Fitting a minibinder to a winged helix-turn-helix protein

The surface this binder covers is mostly helical, with a phenylalanine at its centre, arginines, histidines and a glutamate around it, and strand and loop residues at its edge. It belongs to a winged helix-turn-helix domain-containing protein from Burkholderiales. The 63-residue minibinder meets it with two helices and the loop between them.

Target sequence: MAKKKATTRAAALKQILVQIPGNDSASQRQRALTAMQTLGSVTTFELMRHLDVYDPRPRIFELRHHHGHSIKTVTRVEQTEAGVPHRVGVYLLEVAQ

Starting binder: RRIDEQEPDARFEEFLYRQLVAAAGGSSSPPLTPEVERIITRAYAAAGRIFDELVRLQEEAEQ

The predicted pose of the binder on its target:
């Protein structure tokens, strides 16, 4: 299997959705948090496409300000399959030390 | 200088947080009730529409 890392990440995201399947805001926050805890980071695309968090911004706001998680947002430039560069948001959970 | 270093969403996020604290009449954010969640969701939806309009006005001003 040549795509071991991508398959592992995709499998983890799928499992999170299976384990936390609700469509309410609390379920969306829990999926986002679990993804960051499990994988270290999660992209806006992964949240929208694979975790059914259709607008990550309010959910991340709530995780930061109401649940007190230290979440860093960075921007990465990635290419689409057509080779067009675009900006992708990445959320990283900073574990309290 | 570089827009990547000063992400616009971070400034909006700080503003929204301050408005929620002020509305609750305290020094901490209000409890995360369904009403507060709707306000946060709607605020981000509205910010997206406002940003789209500002881009249009900026493009017209550069004509």
């Amino acid at each position: 299997m040549a795509k071991k890392k991508a398959t592992t990440r995709a499998a983890a995201l799928k499992q999170i959705l299976v384990q936390i399947p609700g469509n309410d805001s609390a379920s969306q926050r829990q999926r986002a948090l679990t993804a960051m805890q499990t994988l270290g980071s999660v992209t806006t695309f992964e949240l929208m496409r694979h975790l059914d968090v259709y607008d990550p911004r309010p959910r991340i706001f709530e995780l930061r300000h109401h649940h007190g998680h230290s979440i860093k947002t960075v921007t990465r430039v990635e290419q689409t399959e057509a080779g067009v560069p675009h900006r992708v948001g990445v959320y990283l959970l900073e574990v309290a030390q | 200088r570089r827009i990547d270093e000063q992400e616009p969403d971070a400034r909006f996020e700080e503003f929204l947080y301050r408005q929620l604290v002020a509305a609750a009449g305290g020094s901490s954010s209000p409890p995360l009730t369904p009403e507060v969640e709707r306000i946060i969701t709607r605020a981000y939806a509205a910010a997206g529409r406002i940003f789209d309009e500002l881009v249009r006005l900026q493009e017209e001003a550069e004509q």

Every structure and every change in binding described here is computed, and none has been checked by measurement. Each mutant is made from the best design so far, called the reference, and compared with it. The starting binder is the first reference.

Problem. The first mutant carries E13→F and E37→D. In the binder's first helix, E13 lies against target F61, forms a salt bridge with R64 and hydrogen-bonds to H65. In the second, E37 hydrogen-bonds to target S25 and pairs with R29. Is the predicted result a gain, a loss or a wash?

Solution. A large loss, with no reliable bound structure. Phenylalanine cannot form a salt bridge, and the shorter aspartate may not reach its partners, so either replacement could be responsible.

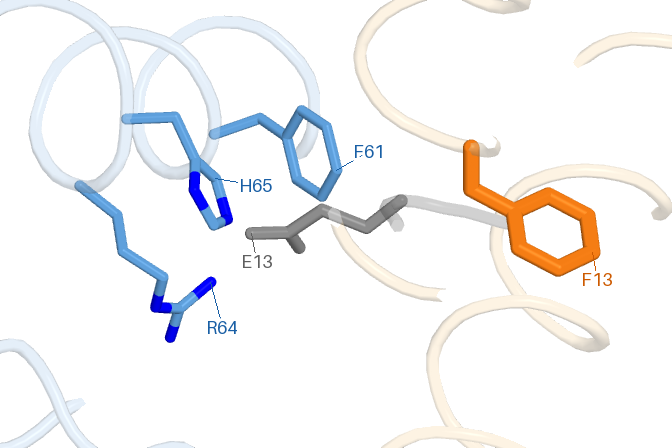
E13→F beside target F61, R64 and H65, with the old side chain in gray, the new one in orange and target residues in blue. Throughout, dashed lines are the polar contacts of just the one model drawn; the description keeps to bonds found in a majority of the models.

Problem. Binder I3, in the N-terminal loop, has no lasting contact with the target. Is the I3→V mutant expected to be a poorer binder than the reference?

Solution. No, a roughly equivalent one, and the reference stays. Valine makes no lasting contact either, so removing a carbon here probably matters little.

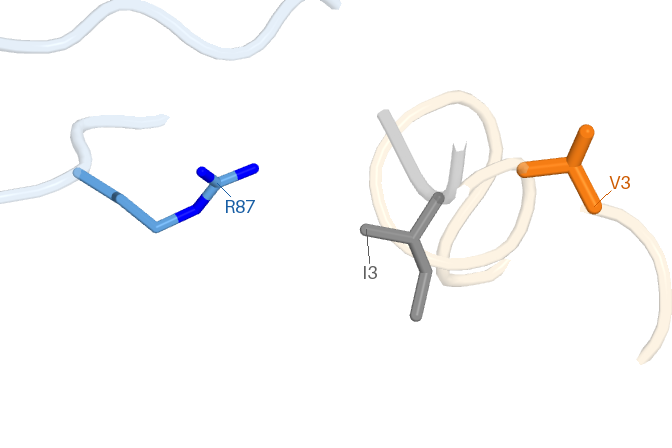
I3→V, shown with target R87.

Problem. Take P30→S with Y44→F. Binder P30, in the connecting loop, has a backbone hydrogen bond with target H66. Y44, in the second helix, has one with target R57 and rests against R57, P58 and F61. Could these replacements give a tighter predicted hold?

Solution. No, a far looser one, and the binder's placement becomes uncertain. Serine may relax a loop that proline stiffens, while phenylalanine keeps the ring but lacks the hydroxyl. The two effects cannot be separated here.

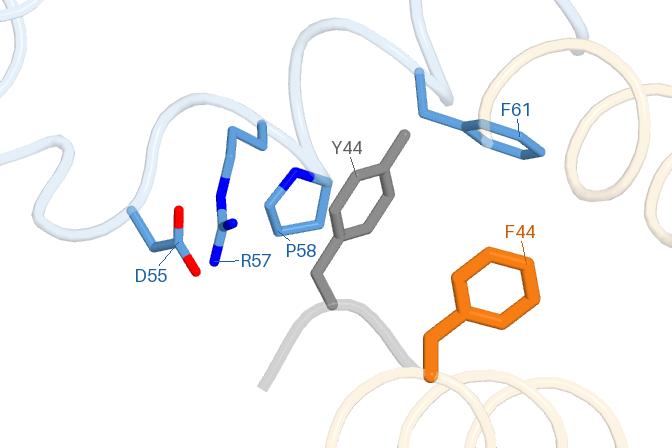
Y44→F, overlaid on the reference pose, with target D55, R57, P58 and F61.

Problem. Binder L16, in the first helix, touches target F61, and binder L32, in the loop, lies against target E62 and H66. Is modelled complex formation favoured or disfavoured by L16→G with L32→Y?

Solution. Strongly disfavoured, and no dependable complex emerges. Glycine removes a nonpolar side chain and tends to destabilise helices, while tyrosine may be too bulky for the leucine's place. Either could account for the drop.

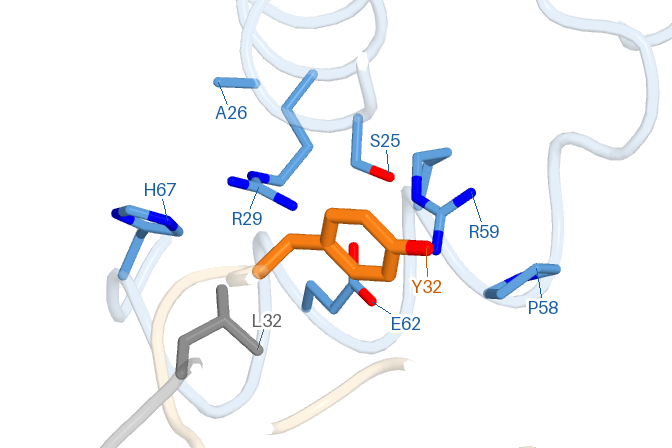
L32→Y, overlaid on the reference pose, with target S25, A26, R29, P58, R59, E62 and H67.

Problem. Binder I40, in the second helix, nestles against target P58, F61 and E62. A quick check on I40→Y: is the prediction a gain, a loss or a wash?

Solution. A large loss, this time from a single replacement. The tyrosine's contacts cannot be read with confidence, but its large ring probably overfills a space that suits a compact, branched side chain.

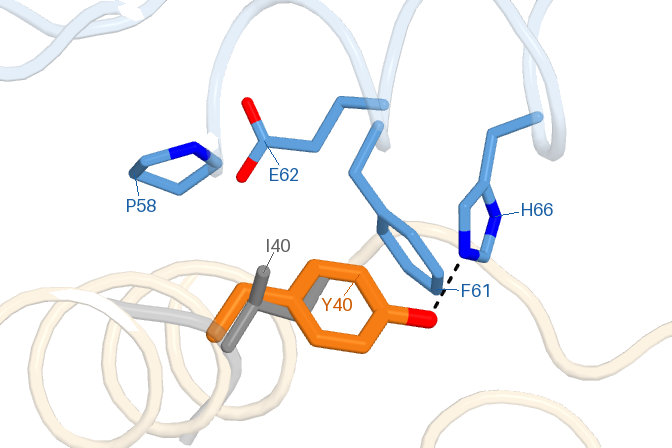
I40→Y among target P58, F61, E62 and H66.

Problem. The next mutant combines D4→E and S29→I, both in binder loops. D4 forms a salt bridge with target R87, while S29 only grazes target H65 and H66. Is it predicted to be a poorer binder than the reference?

Solution. No, a better one, and it becomes the reference with both replacements. E4 holds no steady contact, whereas I29 settles against target F61 and H66. Added nonpolar contact is the likelier cause of the gain, although neither replacement is tested alone.

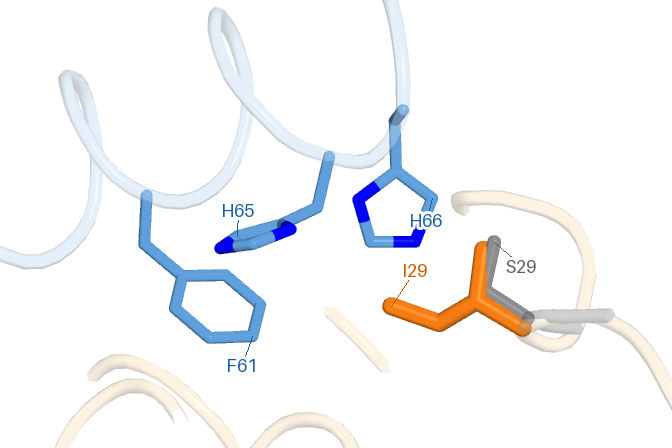
S29→I beside target F61, H65 and H66.

Problem. Return to binder I40 and its place against target P58, F61 and E62. Could I40→R tighten the computed hold?

Solution. No, the predicted hold is far looser, with no trustworthy bound arrangement. Arginine might seem a natural partner for target E62, but it is long and costly to bury. As with tyrosine, poor fit in a confined site is a plausible explanation.

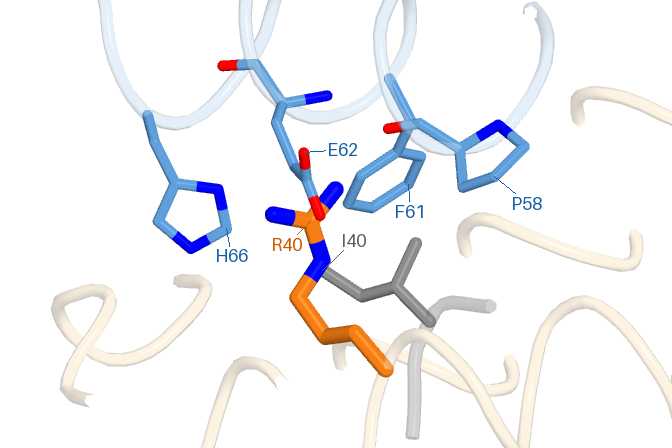
I40→R, overlaid on the reference pose, with target P58, F61, E62 and H66.

Problem. Binder Y17, in the first helix, leans on target F61 and H65, and binder I40 also meets F61. Do the predictions favour or disfavour complex formation after Y17→S with I40→L?

Solution. They disfavour it heavily and leave the binder without a clear placement. Serine gives up the ring's broad contact surface, and leucine keeps isoleucine's size but branches differently. This pair cannot show whether leucine alone would be tolerated.

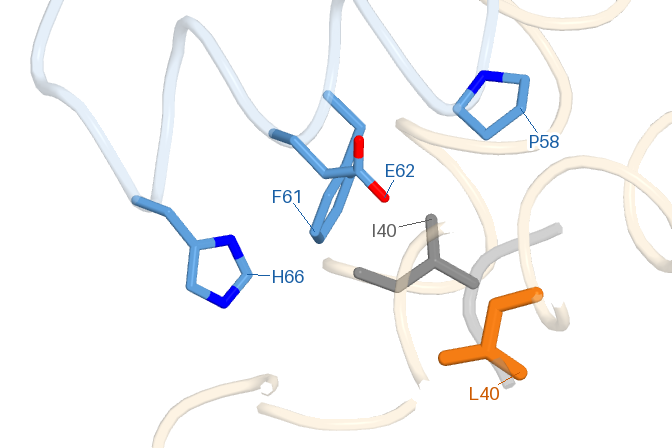
I40→L, overlaid on the reference pose, with target P58, F61, E62 and H66.

Problem. Now consider E13→Q with Y17→L. The two binder residues sit a helical turn apart and share target F61 and H65, with E13 also paired to R64. Would you expect a computed gain, a loss or a wash?

Solution. A large loss, and the new contacts are uncertain. Glutamine keeps roughly the shape of glutamate without its charge, and leucine stays nonpolar without a ring. The salt bridge, the aromatic surface or both may be needed.

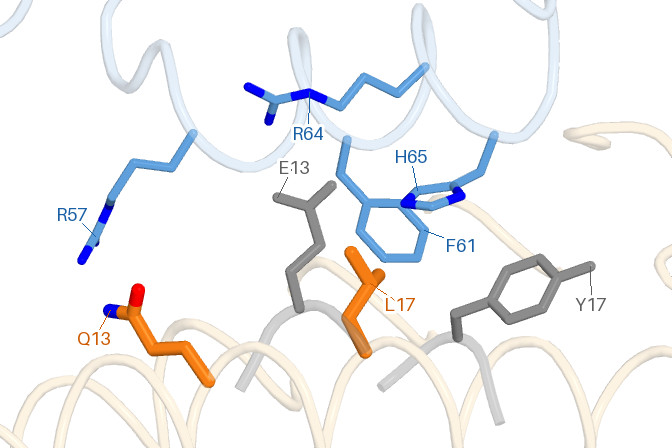
E13→Q and Y17→L, overlaid on the reference pose, with target R57, F61, R64 and H65.

Problem. In the reference loop, binder I29 rests on target F61 and H66. Is the I29→Y mutant a poorer binder in the prediction?

Solution. Yes, a poorer one, so isoleucine stays. Y29 lies against target H65 and H66 and hydrogen-bonds to H66, but it leaves F61, and binder P30 loses its backbone hydrogen bond with H66. The new bond apparently does not repay what the loop gives up.

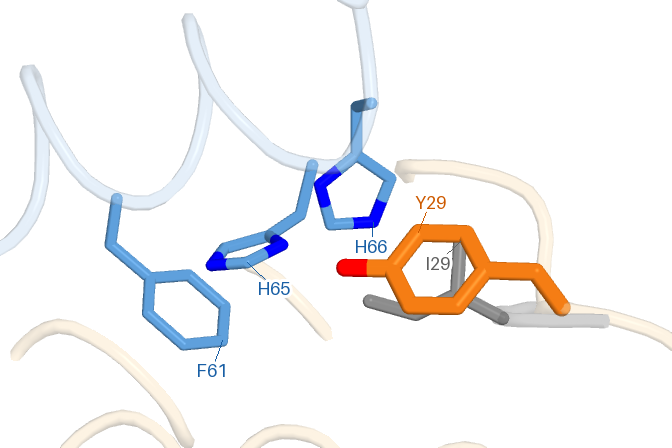
I29→Y beside target F61, H65 and H66.

Problem. Binder A45, in the second helix, only brushes target R57. Could A45→S give the binder a tighter modelled hold?

Solution. No, the modelled hold stays similar, and the replacement is not kept. Serine finds no steady partner. A salt bridge appears elsewhere, between binder D9 and target R57, but brings no evident benefit, a reminder that a new contact need not improve a design.

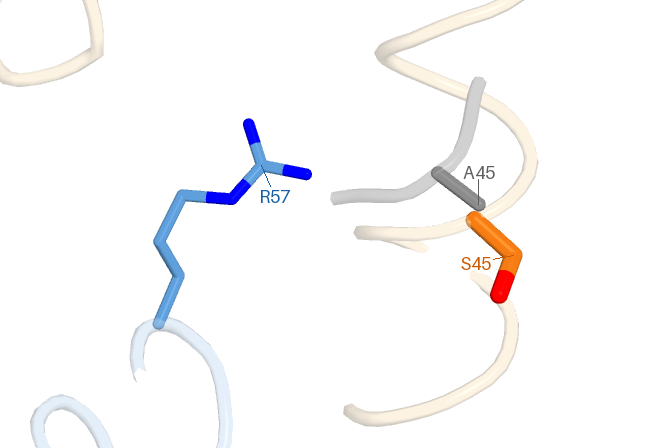
A45→S, shown with target R57.

Problem. Binder E13 engages target F61, R64 and H65, while binder I40 sits against target P58, F61 and E62. Is complex formation predicted to be favoured or disfavoured by E13→S with I40→L?

Solution. Sharply disfavoured, with no convincing bound structure. Serine lacks glutamate's charge and reach. Each mutant that removes this charge fares badly, which suggests the salt bridge matters, but each also carries a second replacement.

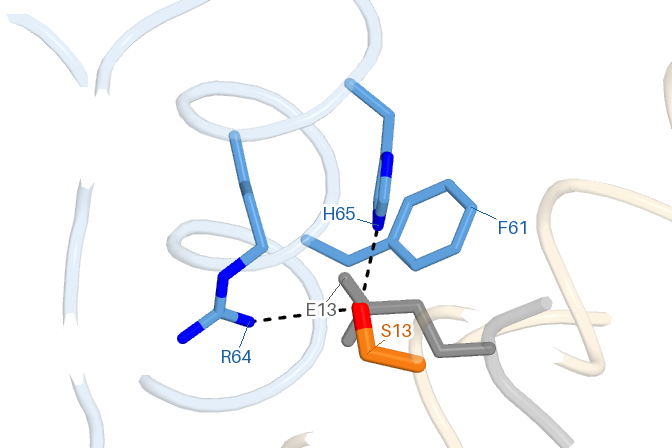
E13→S beside target F61, R64 and H65.

Problem. Binder L16 and I29 both touch target F61, and I29 also meets H66. A quick check on L16→M with I29→K: predicted gain, loss or wash?

Solution. A large loss, and the binder cannot be placed reliably. Lysine brings a positive charge to a nonpolar contact on an arginine-rich surface, and methionine is more flexible than leucine. Both may contribute.

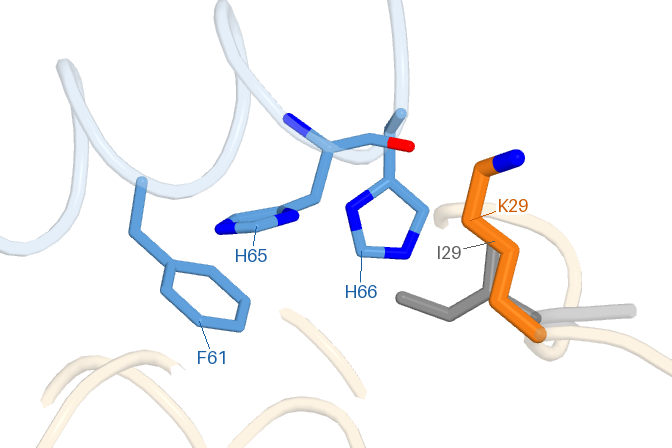
I29→K beside target F61, H65 and H66.

Problem. Binder E37 hydrogen-bonds to target S25 and pairs with R29, yet sits near the like charge of target E62. Is the E37→Y mutant expected to bind more poorly than the reference?

Solution. Yes, far more poorly, with no settled pose. Tyrosine would ease the repulsion, but it adds bulk and gives up the salt bridge. Glutamate's charge and reach probably suit this site, which also fits the earlier mutant containing aspartate.

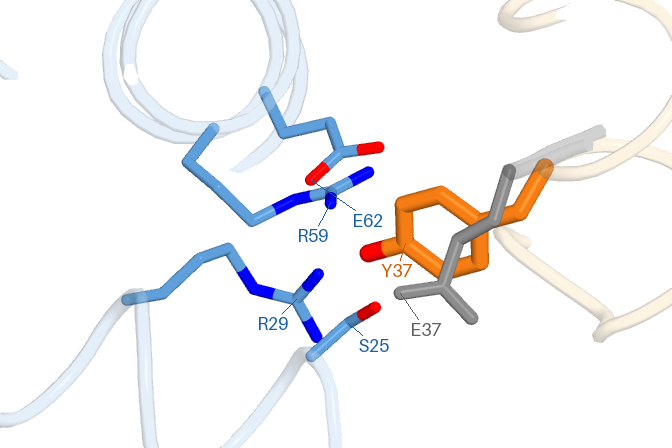
E37→Y, overlaid on the reference pose, with target S25, R29, R59 and E62.

Problem. Neither binder E4, in the N-terminal loop, nor D9, in the first helix, touches the target consistently. Could E4→D with D9→F tighten the predicted hold?

Solution. Yes, the computed hold is tighter, and both replacements enter the reference. F9 lies against target R57, although binder Y44 loses its backbone hydrogen bond there. The restored D4 does not regain its salt bridge. Aromatic rings pair well with arginine, so F9 is the likelier contributor, though it is not tested alone.

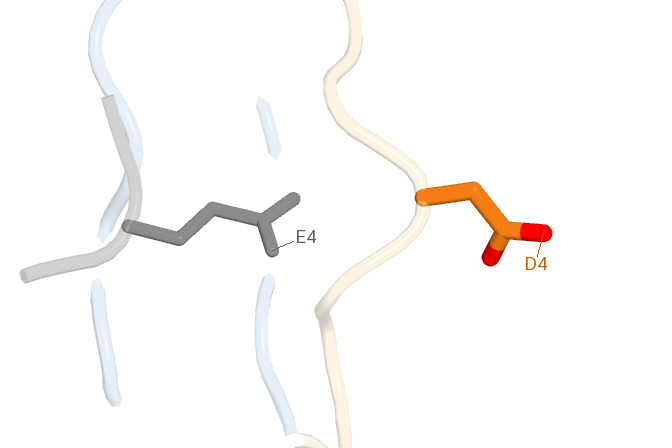
E4→D, with no target residue close enough to be drawn.

Problem. Binder P8, in the first helix, has no steady contact with the target. Is computed complex formation favoured or disfavoured by P8→F?

Solution. Favoured, and this mutant becomes the reference. F8 has no lasting partner either, so direct contact does not explain the gain. Nearby, binder E5 gains a salt bridge with target R57, and binder Q6 a hydrogen bond to the backbone of target T73. Removing proline may let the start of the helix settle into a more useful position.

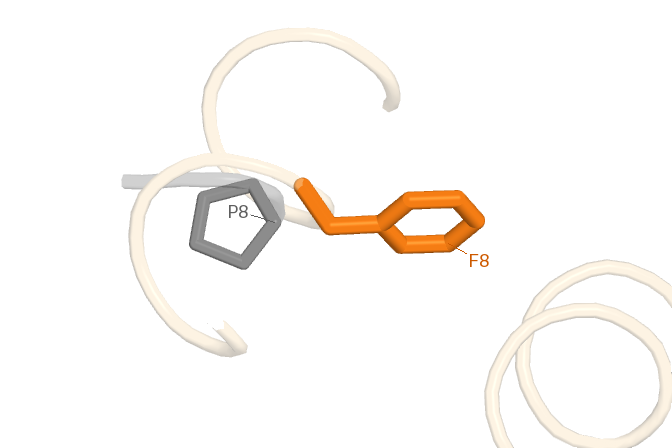
P8→F, with no target residue close enough to be drawn.

This last reference is the best design overall and is predicted to bind far better than the start. It differs by P8→F, D9→F and S29→I, since position 4 has returned to aspartate.

Final binder: RRIDEQEFFARFEEFLYRQLVAAAGGSSIPPLTPEVERIITRAYAAAGRIFDELVRLQEEAEQ

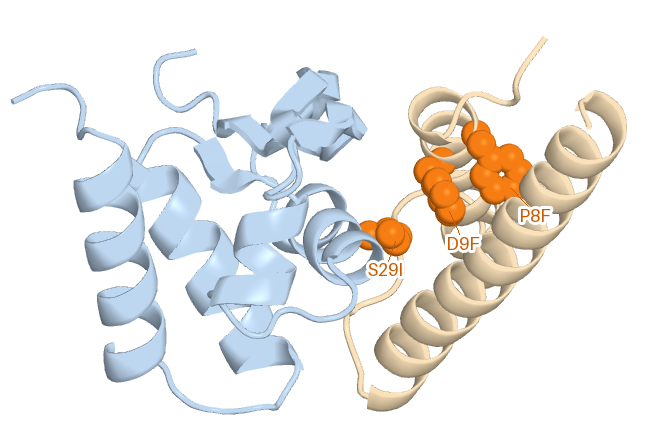
The final complex, with the target in pale blue, the binder in pale orange and the side chains that differ from the start as orange spheres.

Against this target, the predictions favour a close-fitting nonpolar collar around F61, built from binder L16, Y17, L20, I29, I40 and Y44. Isoleucine is the preferred side chain among those tried at 29 and 40, and P30 and L32 hold the loop against target H66.

Around that core, they favour glutamate at binder 13, facing target R64 and H65, and at 37, facing target S25, R29 and R59, with binder T41 also bonding to R59. Early in the first helix, they favour phenylalanine over proline at 8 and an aromatic ring at 9 against target R57, with binder E5 and Q6 supplying polar contacts.

The clearest things to avoid, each predicted from a single replacement, are tyrosine or arginine at binder 40 and tyrosine at 29 or 37. Paired replacements also advise against disturbing 13, 16, 17, 30, 32 and 44, though their individual shares remain unresolved. The small changes tried at 3 and 45 make little predicted difference.